The starting design was a nanobody (VHH) of 124 residues, modelled with its CDR2 and CDR3 loops against a helix and the adjoining strands and loops of its target, an SLH domain-containing protein from Gammaproteobacteria. All structures and outcomes described here are computed predictions, plausible but untested by experiment.

Target sequence: MGGKCDVPQYYDIDFPRFDETAQQIAHATGCGIIGDTSLIGAIKPHPVKGYLTRREAVFMAIQGTSLKVTKQEPDTVTVE

Starting binder sequence: QVQLVESVGGLVQPGDSLRLSCAASGPDFDRYNFAWFRQVPGKEREFVSHIFTGGASLYADSVEGRFTISRDSAKRTVYLQMNTLAPEDTAAYYCAAQSVDLIPGIEPEDYDSWGQGTLVTVSS

Modelled complex:
Amino acid sequence: MGGKCDVPQYYDIDFPRFDETAQQIAHATGCGIIGDTSLIGAIKPHPVKGYLTRREAVFMAIQGTSLKVTKQEPDTVTVE
Amino acid sequence: QVQLVESVGGLVQPGDSLRLSCAASGPDFDRYNFAWFRQVPGKEREFVSHIFTGGASLYADSVEGRFTISRDSAKRTVYLQMNTLAPEDTAAYYCAAQSVDLIPGIEPEDYDSWGQGTLVTVSS
């Protein structure tokens, strides 16, 4: 894909809320994780561990949840 | 485009282990993510596991802790180690590949190559 969401880094995140997890994935990266935090922010995400692109980290965070990735662009990932 | 061939499955007893392999032929093994899906007749294909090029892996809740996906670039092979098998794991298992040049996803339509499937039966 070749955007800011496709740069790898090491993650070790185990927060109880998706909004905090998404903020940690995206912090200072230029990769935007878009979603209605009033609807999805409190959902408990899957832990995110490993050497992952930011996009891949989002897919790991939503495992076992009702969340889905609904749109993907080089610098953004949309979750609903 | 990669071509995928799964190993022969089998008939096993509850609690047994089985290791499936998926031989990937064609160029650029390292440019693909791989996954396993399974299908019971009359149902849609069910996501089992996905492995990224860097080795990080996703698992369906129903198999996490029991199944392990891995990849070996030297052998151009993807594996699924299935431990503590139960009758509900009975299905045709399919290996799938997804080019990293495309936007990744974990729905069946997000994979551009599929194996023919191999039957795993866990007796009840």

Residues are numbered sequentially along each chain, not by an antibody scheme. In the binder's CDR2, Phe52 lay against target Leu52 and Glu56, Ala56 met target Leu52, and Leu58 rested on target Phe59, Met60 and Gln63. The backbone of binder Tyr59 hydrogen-bonded to target Gln63, and the binder's framework residue Glu64 to target His46. In CDR3, Ile103 touched target Gln72, Pro104 covered target Arg55 and Phe59 while its backbone hydrogen-bonded to target Gln72, and Ile106 also leaned on target Phe59.

## Round 1: L58V/I106R/E107G

The complex between the target and the L58V/I106R/E107G variant was predicted to be far less tight than that of the starting design, which remained the running best. Binder Leu58 and Ile106 had both contacted target Phe59, whereas binder Glu107 had no regular partner. The variant could not be placed reliably, so its contacts were unknown. Shortening one hydrophobic side chain and replacing another with a charged one plausibly spoiled the packing around the aromatic ring, although no edit was isolated.

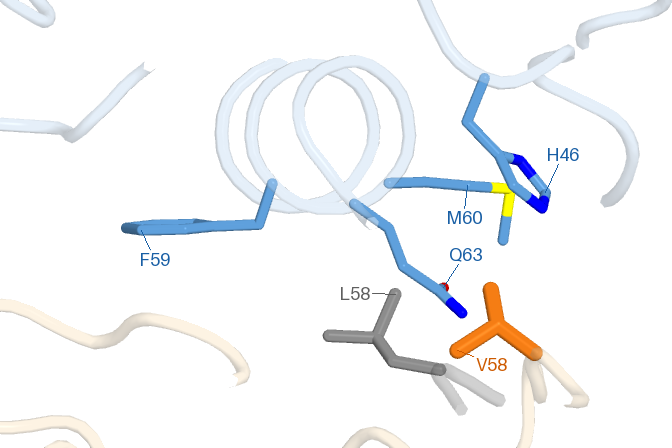
The L58V edit, with the old side chain in gray, the new one in orange, and target His46, Phe59, Met60 and Gln63 in blue. Only one of the repeated predictions is pictured each time, with dashes for its possible hydrogen bonds; the description keeps to bonds found in a majority of the models.

## Round 2: F52Y/L58I/V100T

When F52Y/L58I/V100T was tried, modelled binding to the target dropped. The edits added a hydroxyl to the ring facing target Leu52 and Glu56, moved the branch point of the side chain on target Phe59, Met60 and Gln63, and made binder position 100, which had no consistent contact, more polar. No dependable arrangement emerged for the variant. Conservative edits could apparently disturb the fit, but which one did so was unclear.

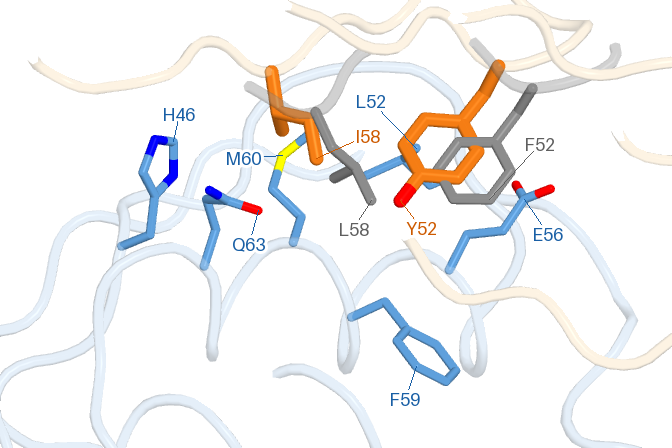
The F52Y and L58I edits with target His46, Leu52, Glu56, Phe59, Met60 and Gln63.

## Round 3: S57W

The S57W variant, built from the running best, was predicted to be much the weaker binder. Binder Ser57 had only grazed target Met60, and with tryptophan there the nanobody had no well-defined position on the target. A light contact need not mean spare room, and the indole was probably too bulky for this part of CDR2.

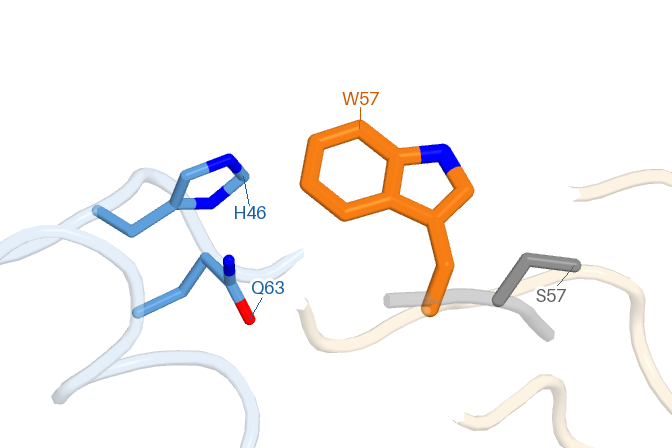
The S57W edit with target His46 and Gln63.

## Round 4: A56G/S57T/I106L

Predicted affinity after A56G/S57T/I106L stood below that of the running best, still the starting design. Binder Ala56 had packed against target Leu52, which glycine scarcely reached. Binder Thr57 kept the marginal contact with target Met60, and binder Leu106 took over from isoleucine on target Phe59. The missing alanine methyl group, together with glycine's flexibility, offered the simplest explanation, though the other edits may have contributed.

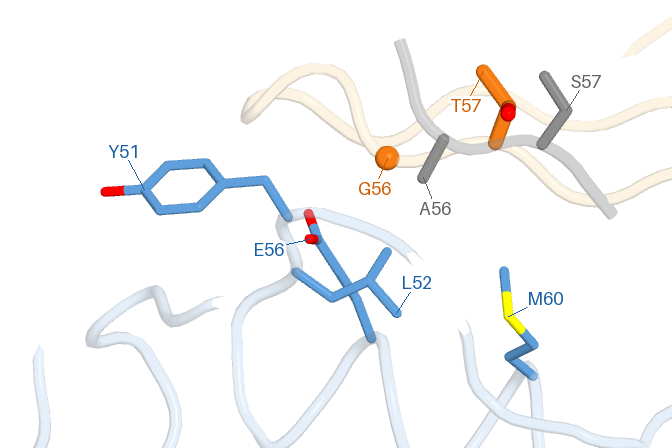
The A56G and S57T edits with target Tyr51, Leu52, Glu56 and Met60.

## Round 5: S57A/I103P/I106L

The S57A/I103P/I106L variant formed a far tighter predicted complex than the running best and replaced it. Binder Pro103 kept the contact that isoleucine had made with target Gln72 and also reached target Met1. Binder Ala57 still only brushed target Met60, and binder Leu106 stayed on target Phe59. Elsewhere, binder Glu64 settled against target His46, while binder Phe52 lost its packing with target Leu52.

Proline restricts the backbone and may have held CDR3 in a suitable shape, while alanine may have suited the nearby methionine better than a polar serine. The gain could be assigned only to the combination, particularly as I106L had also been part of the unfavorable fourth round.

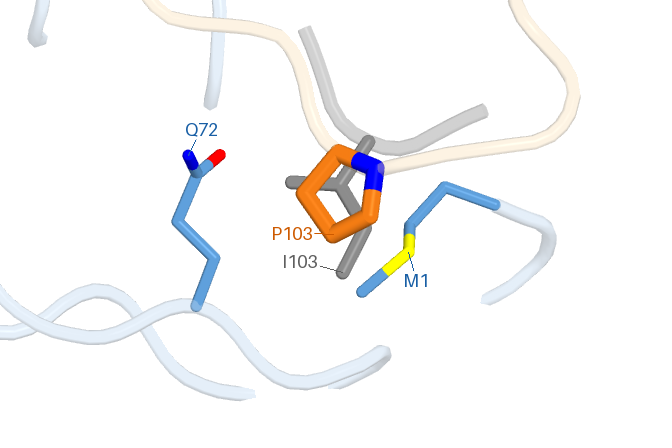
The I103P edit with target Met1 and Gln72.

## Round 6: Y59R

With Y59R, computed binding to the target held about steady, and the edit was not kept. Binder Arg59 made the same backbone hydrogen bond to target Gln63 as tyrosine, which probably explained the tolerance for so different a side chain. Other changes may have offset one another: binder Phe52 regained target Leu52 and binder Asp101 formed a main-chain hydrogen bond with target Met1, but binder Glu64 let go of target His46.

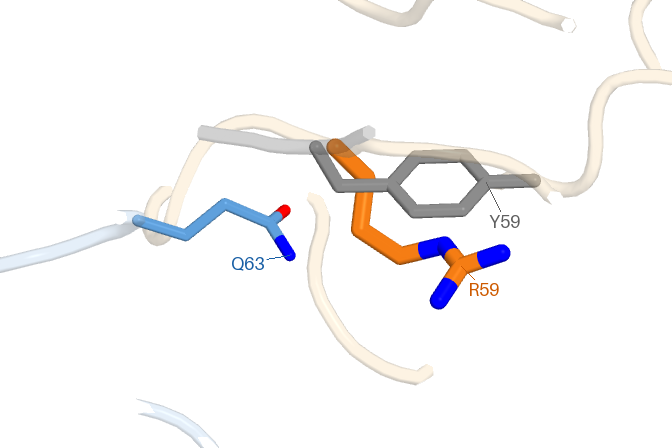
The Y59R edit with target Gln63.

## Round 7: P104L

The P104L variant was built from the running best and, as the stronger predicted binder, succeeded it. Binder Leu104 preserved proline's contacts with target Arg55 and Phe59 and the backbone hydrogen bond to target Gln72, and it extended to target Glu56. Leucine's longer reach probably let it cover more of the helix, where even the charged residues offer aliphatic stems for packing.

Binder Phe52 also recovered its contact with target Leu52. The improvement came despite lost packing between binder Leu58 and target Phe59, binder Glu64 and target His46, and binder Pro103 and target Gln72.

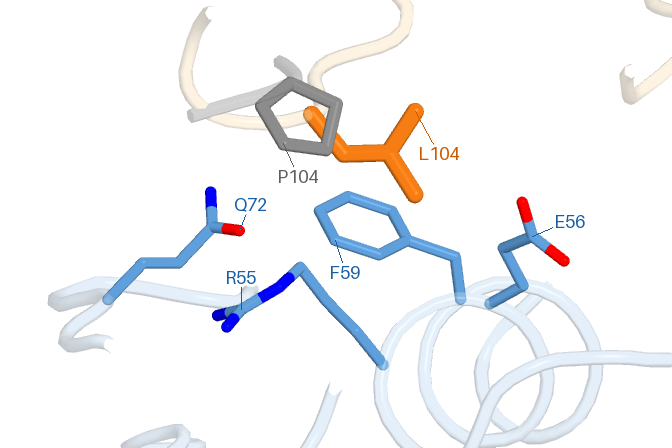
The P104L edit with target Arg55, Glu56, Phe59 and Gln72.

## Round 8: L104Q

Computed affinity after L104Q fell far below that of the running best. The nanobody bound in another orientation, in which its Gln104 still met target Phe59 but had left target Arg55 and Glu56, and its backbone bonded to that of target Val69 instead of to target Gln72. Glutamine is close to leucine in size, so the polar amide was the likely problem at a site that had accepted nonpolar proline and leucine.

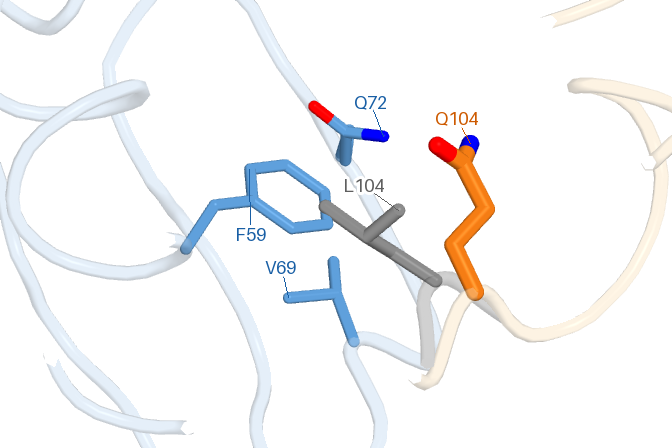
The L104Q edit with target Phe59, Val69 and Gln72, the earlier binder superimposed on the variant.

## Round 9: F52N/G54Y/V100F

The complex with the F52N/G54Y/V100F variant was expected to be far weaker than that of the running best. Asparagine removed the ring that had lain on target Leu52 and Glu56, while large aromatics replaced binder Gly54 and Val100, which had skimmed target Tyr51 and Met1, respectively. Either lost packing or new crowding could have been responsible, and the modelled placement was too uncertain to distinguish them.

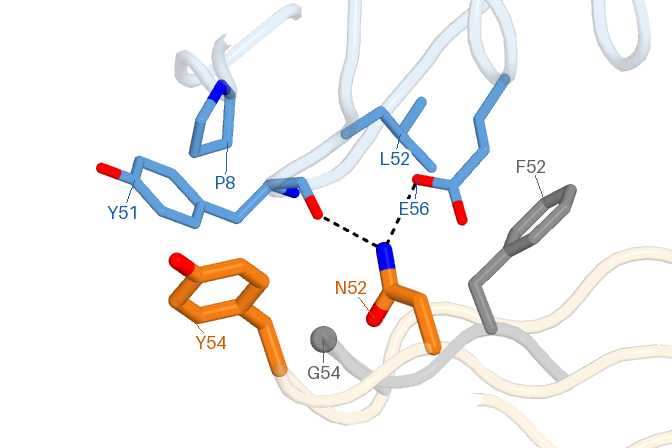
The F52N and G54Y edits with target Pro8, Tyr51, Leu52 and Glu56.

## Round 10: L58E

When L58E was tried, predicted binding dropped sharply. Binder Leu58 had rested on target Met60 and Gln63. Glutamate stayed against the methionine and hydrogen-bonded to its backbone, but lost the glutamine. The new bond presumably could not repay the cost of drawing a carboxylate out of water and onto a largely hydrophobic patch.

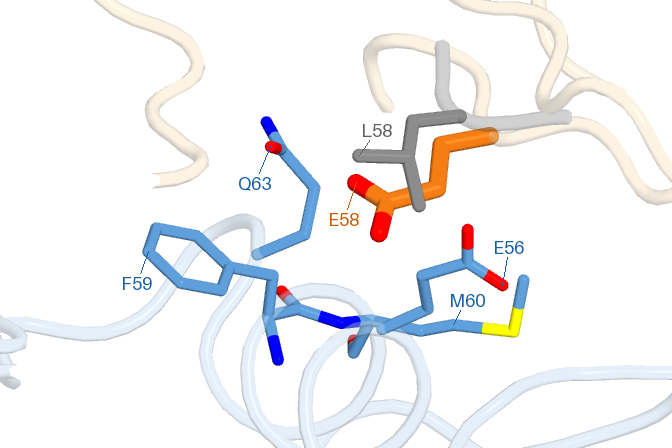
The L58E edit with target Glu56, Phe59, Met60 and Gln63.

## Round 11: L102V

Built from the running best, the L102V variant was predicted to be neither appreciably stronger nor weaker, and it was not carried forward. Binder Leu102 had made only glancing contact with target Met1, and valine had no persistent partner, although binder Glu64 regained its packing with target His46. The side chain at position 102 thus seemed to contribute little.

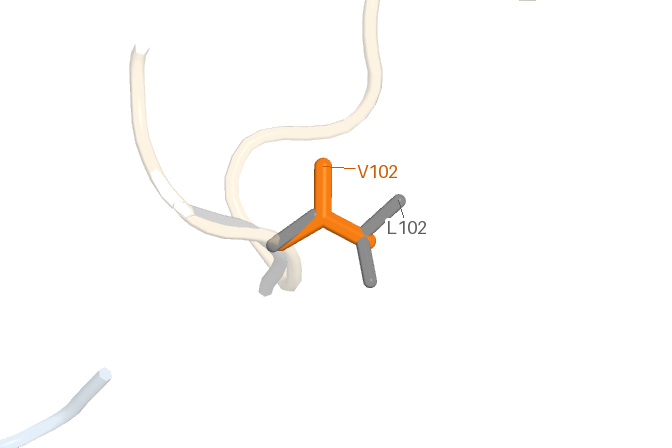
The L102V edit, with no target residue near enough to be drawn.

## Round 12: A56R/L102P/L106M

Modelled affinity after A56R/L102P/L106M stood far below that of the running best. Binder Arg56 exchanged alanine's contact with target Leu52 for packing against target Pro8 and Glu56, a salt bridge to that glutamate and a hydrogen bond to the backbone of target Tyr51. Binder Pro102 met target Thr70 instead of Met1, and binder Met106 spread from target Phe59 to Ile62 and Gln63.

The nanobody shifted, bringing its Phe47 onto target Gln63 and its Phe52 and Leu58 onto target Phe59. In exchange, binder Phe52 lost target Leu52, binder Leu104 lost target Arg55, and binder Glu64 lost its hydrogen bond to target His46. The new interactions apparently did not compensate for leaving the original fit, though no single edit could be blamed.

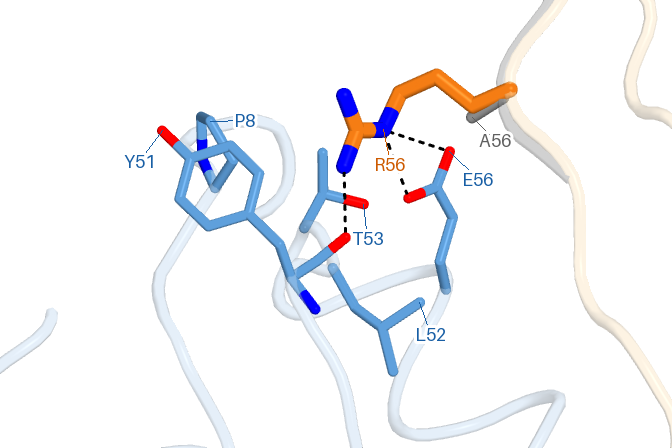
The A56R edit with target Pro8, Tyr51, Leu52, Thr53 and Glu56, the earlier binder superimposed on the variant.

## Round 13: P103L

The complex with the P103L variant was predicted to be about as tight as that of the running best, so proline was retained. Binder Leu103 lay against target Gln72 where proline had met target Met1, and binder Glu64 again packed against target His46. Either nonpolar residue seemed adequate, suggesting that proline's rigidity was not essential, at least with leucine at binder position 104.

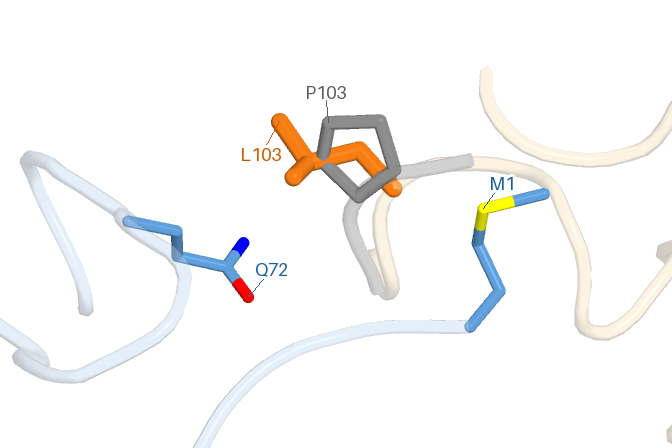
The P103L edit with target Met1 and Gln72.

## Round 14: Y59L/L106G/E107K

With Y59L/L106G/E107K, computed binding fell steeply. The nanobody sat differently, with its Leu59 lacking the backbone hydrogen bond to target Gln63 and its Lys107 touching target Thr65, where glutamate had had no stable contact. Binder Gly106 only brushed target Phe59 and Gln63. Removing leucine from the aromatic ring was a plausible cause, echoing the first round, but both rounds also replaced binder Glu107 and neither isolated position 106.

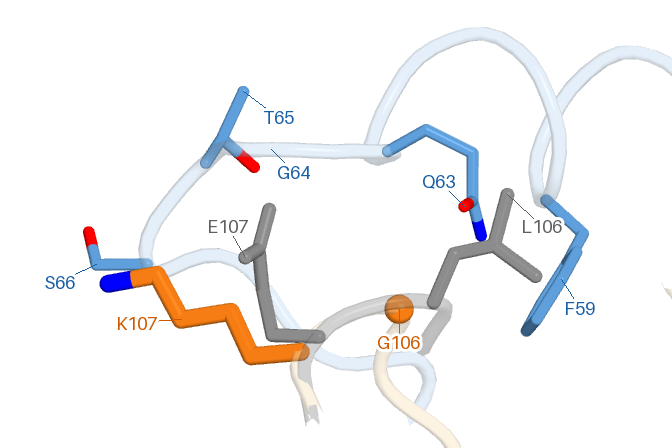
The L106G and E107K edits with target Phe59, Gln63, Gly64, Thr65 and Ser66, the earlier binder superimposed on the variant.

## Round 15: F52E

The F52E variant, made from the running best, was by far the weaker predicted binder. In a rearranged complex, binder Glu52 lay against target Phe59 instead of target Leu52 and Glu56. The edit removed a broad nonpolar face and introduced a negative charge that target Glu56 would probably repel. As a lone edit, it gave the clearest evidence for the value of phenylalanine here.

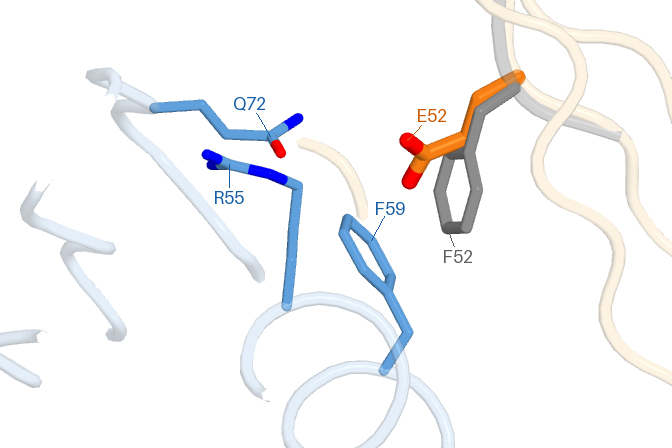
The F52E edit with target Arg55, Phe59 and Gln72, the earlier binder superimposed on the variant.

## Round 16: F52T/L102P/L104Y

Expected affinity after F52T/L102P/L104Y stood far below that of the running best. The variant found no convincing position on the target, so only the former contacts could suggest why. Threonine was probably too small to span target Leu52 and Glu56, and tyrosine may have been too large for leucine's place against target Arg55, Glu56 and Phe59. Proline at the peripheral binder position 102 could also have distorted CDR3.

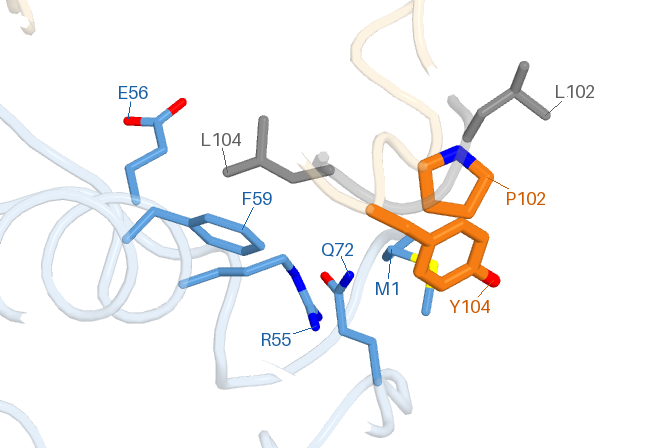
The L104Y and L102P edits with target Met1, Arg55, Glu56, Phe59 and Gln72, the variant superimposed on the earlier design.

## The resulting design

The best design overall came from round 7 and carried S57A/I103P/P104L/I106L. It was predicted to bind far more tightly than the starting design, and its interface was modelled with confidence.

Final binder sequence: QVQLVESVGGLVQPGDSLRLSCAASGPDFDRYNFAWFRQVPGKEREFVSHIFTGGAALYADSVEGRFTISRDSAKRTVYLQMNTLAPEDTAAYYCAAQSVDLPLGLEPEDYDSWGQGTLVTVSS

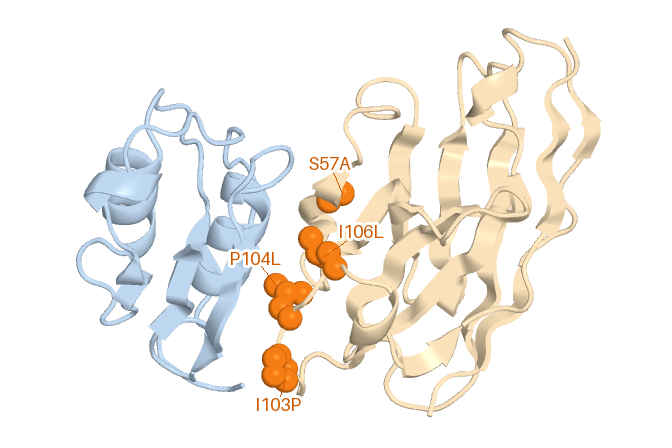
The whole final complex, with the target in pale blue, the binder in pale orange and the side chains that differ from the start as orange spheres.

The predictions favored a binder that covered target Leu52 and the helical surface from target Arg55 to Met60 with well-fitting nonpolar side chains. In the binder's CDR2, this meant phenylalanine at 52, a small alanine at 56 and leucine at 58. In CDR3, it meant leucine at 104, which outperformed proline and glutamine, and probably a branched aliphatic residue at 106 against target Phe59. Hydrogen bonds from the binder backbone at 59 and 104 to target Gln63 and Gln72, and from binder Glu64 to target His46, completed the interface.

The binder tolerated arginine at 59, valine at 102 and leucine at 103. The predictions disfavored negative charge at 52 or 58, a polar amide at 104 and great bulk at 57. Less certainly, because these edits came only in combinations, they also argued against glycine or arginine at 56 and 106, even where the variant gained new contacts.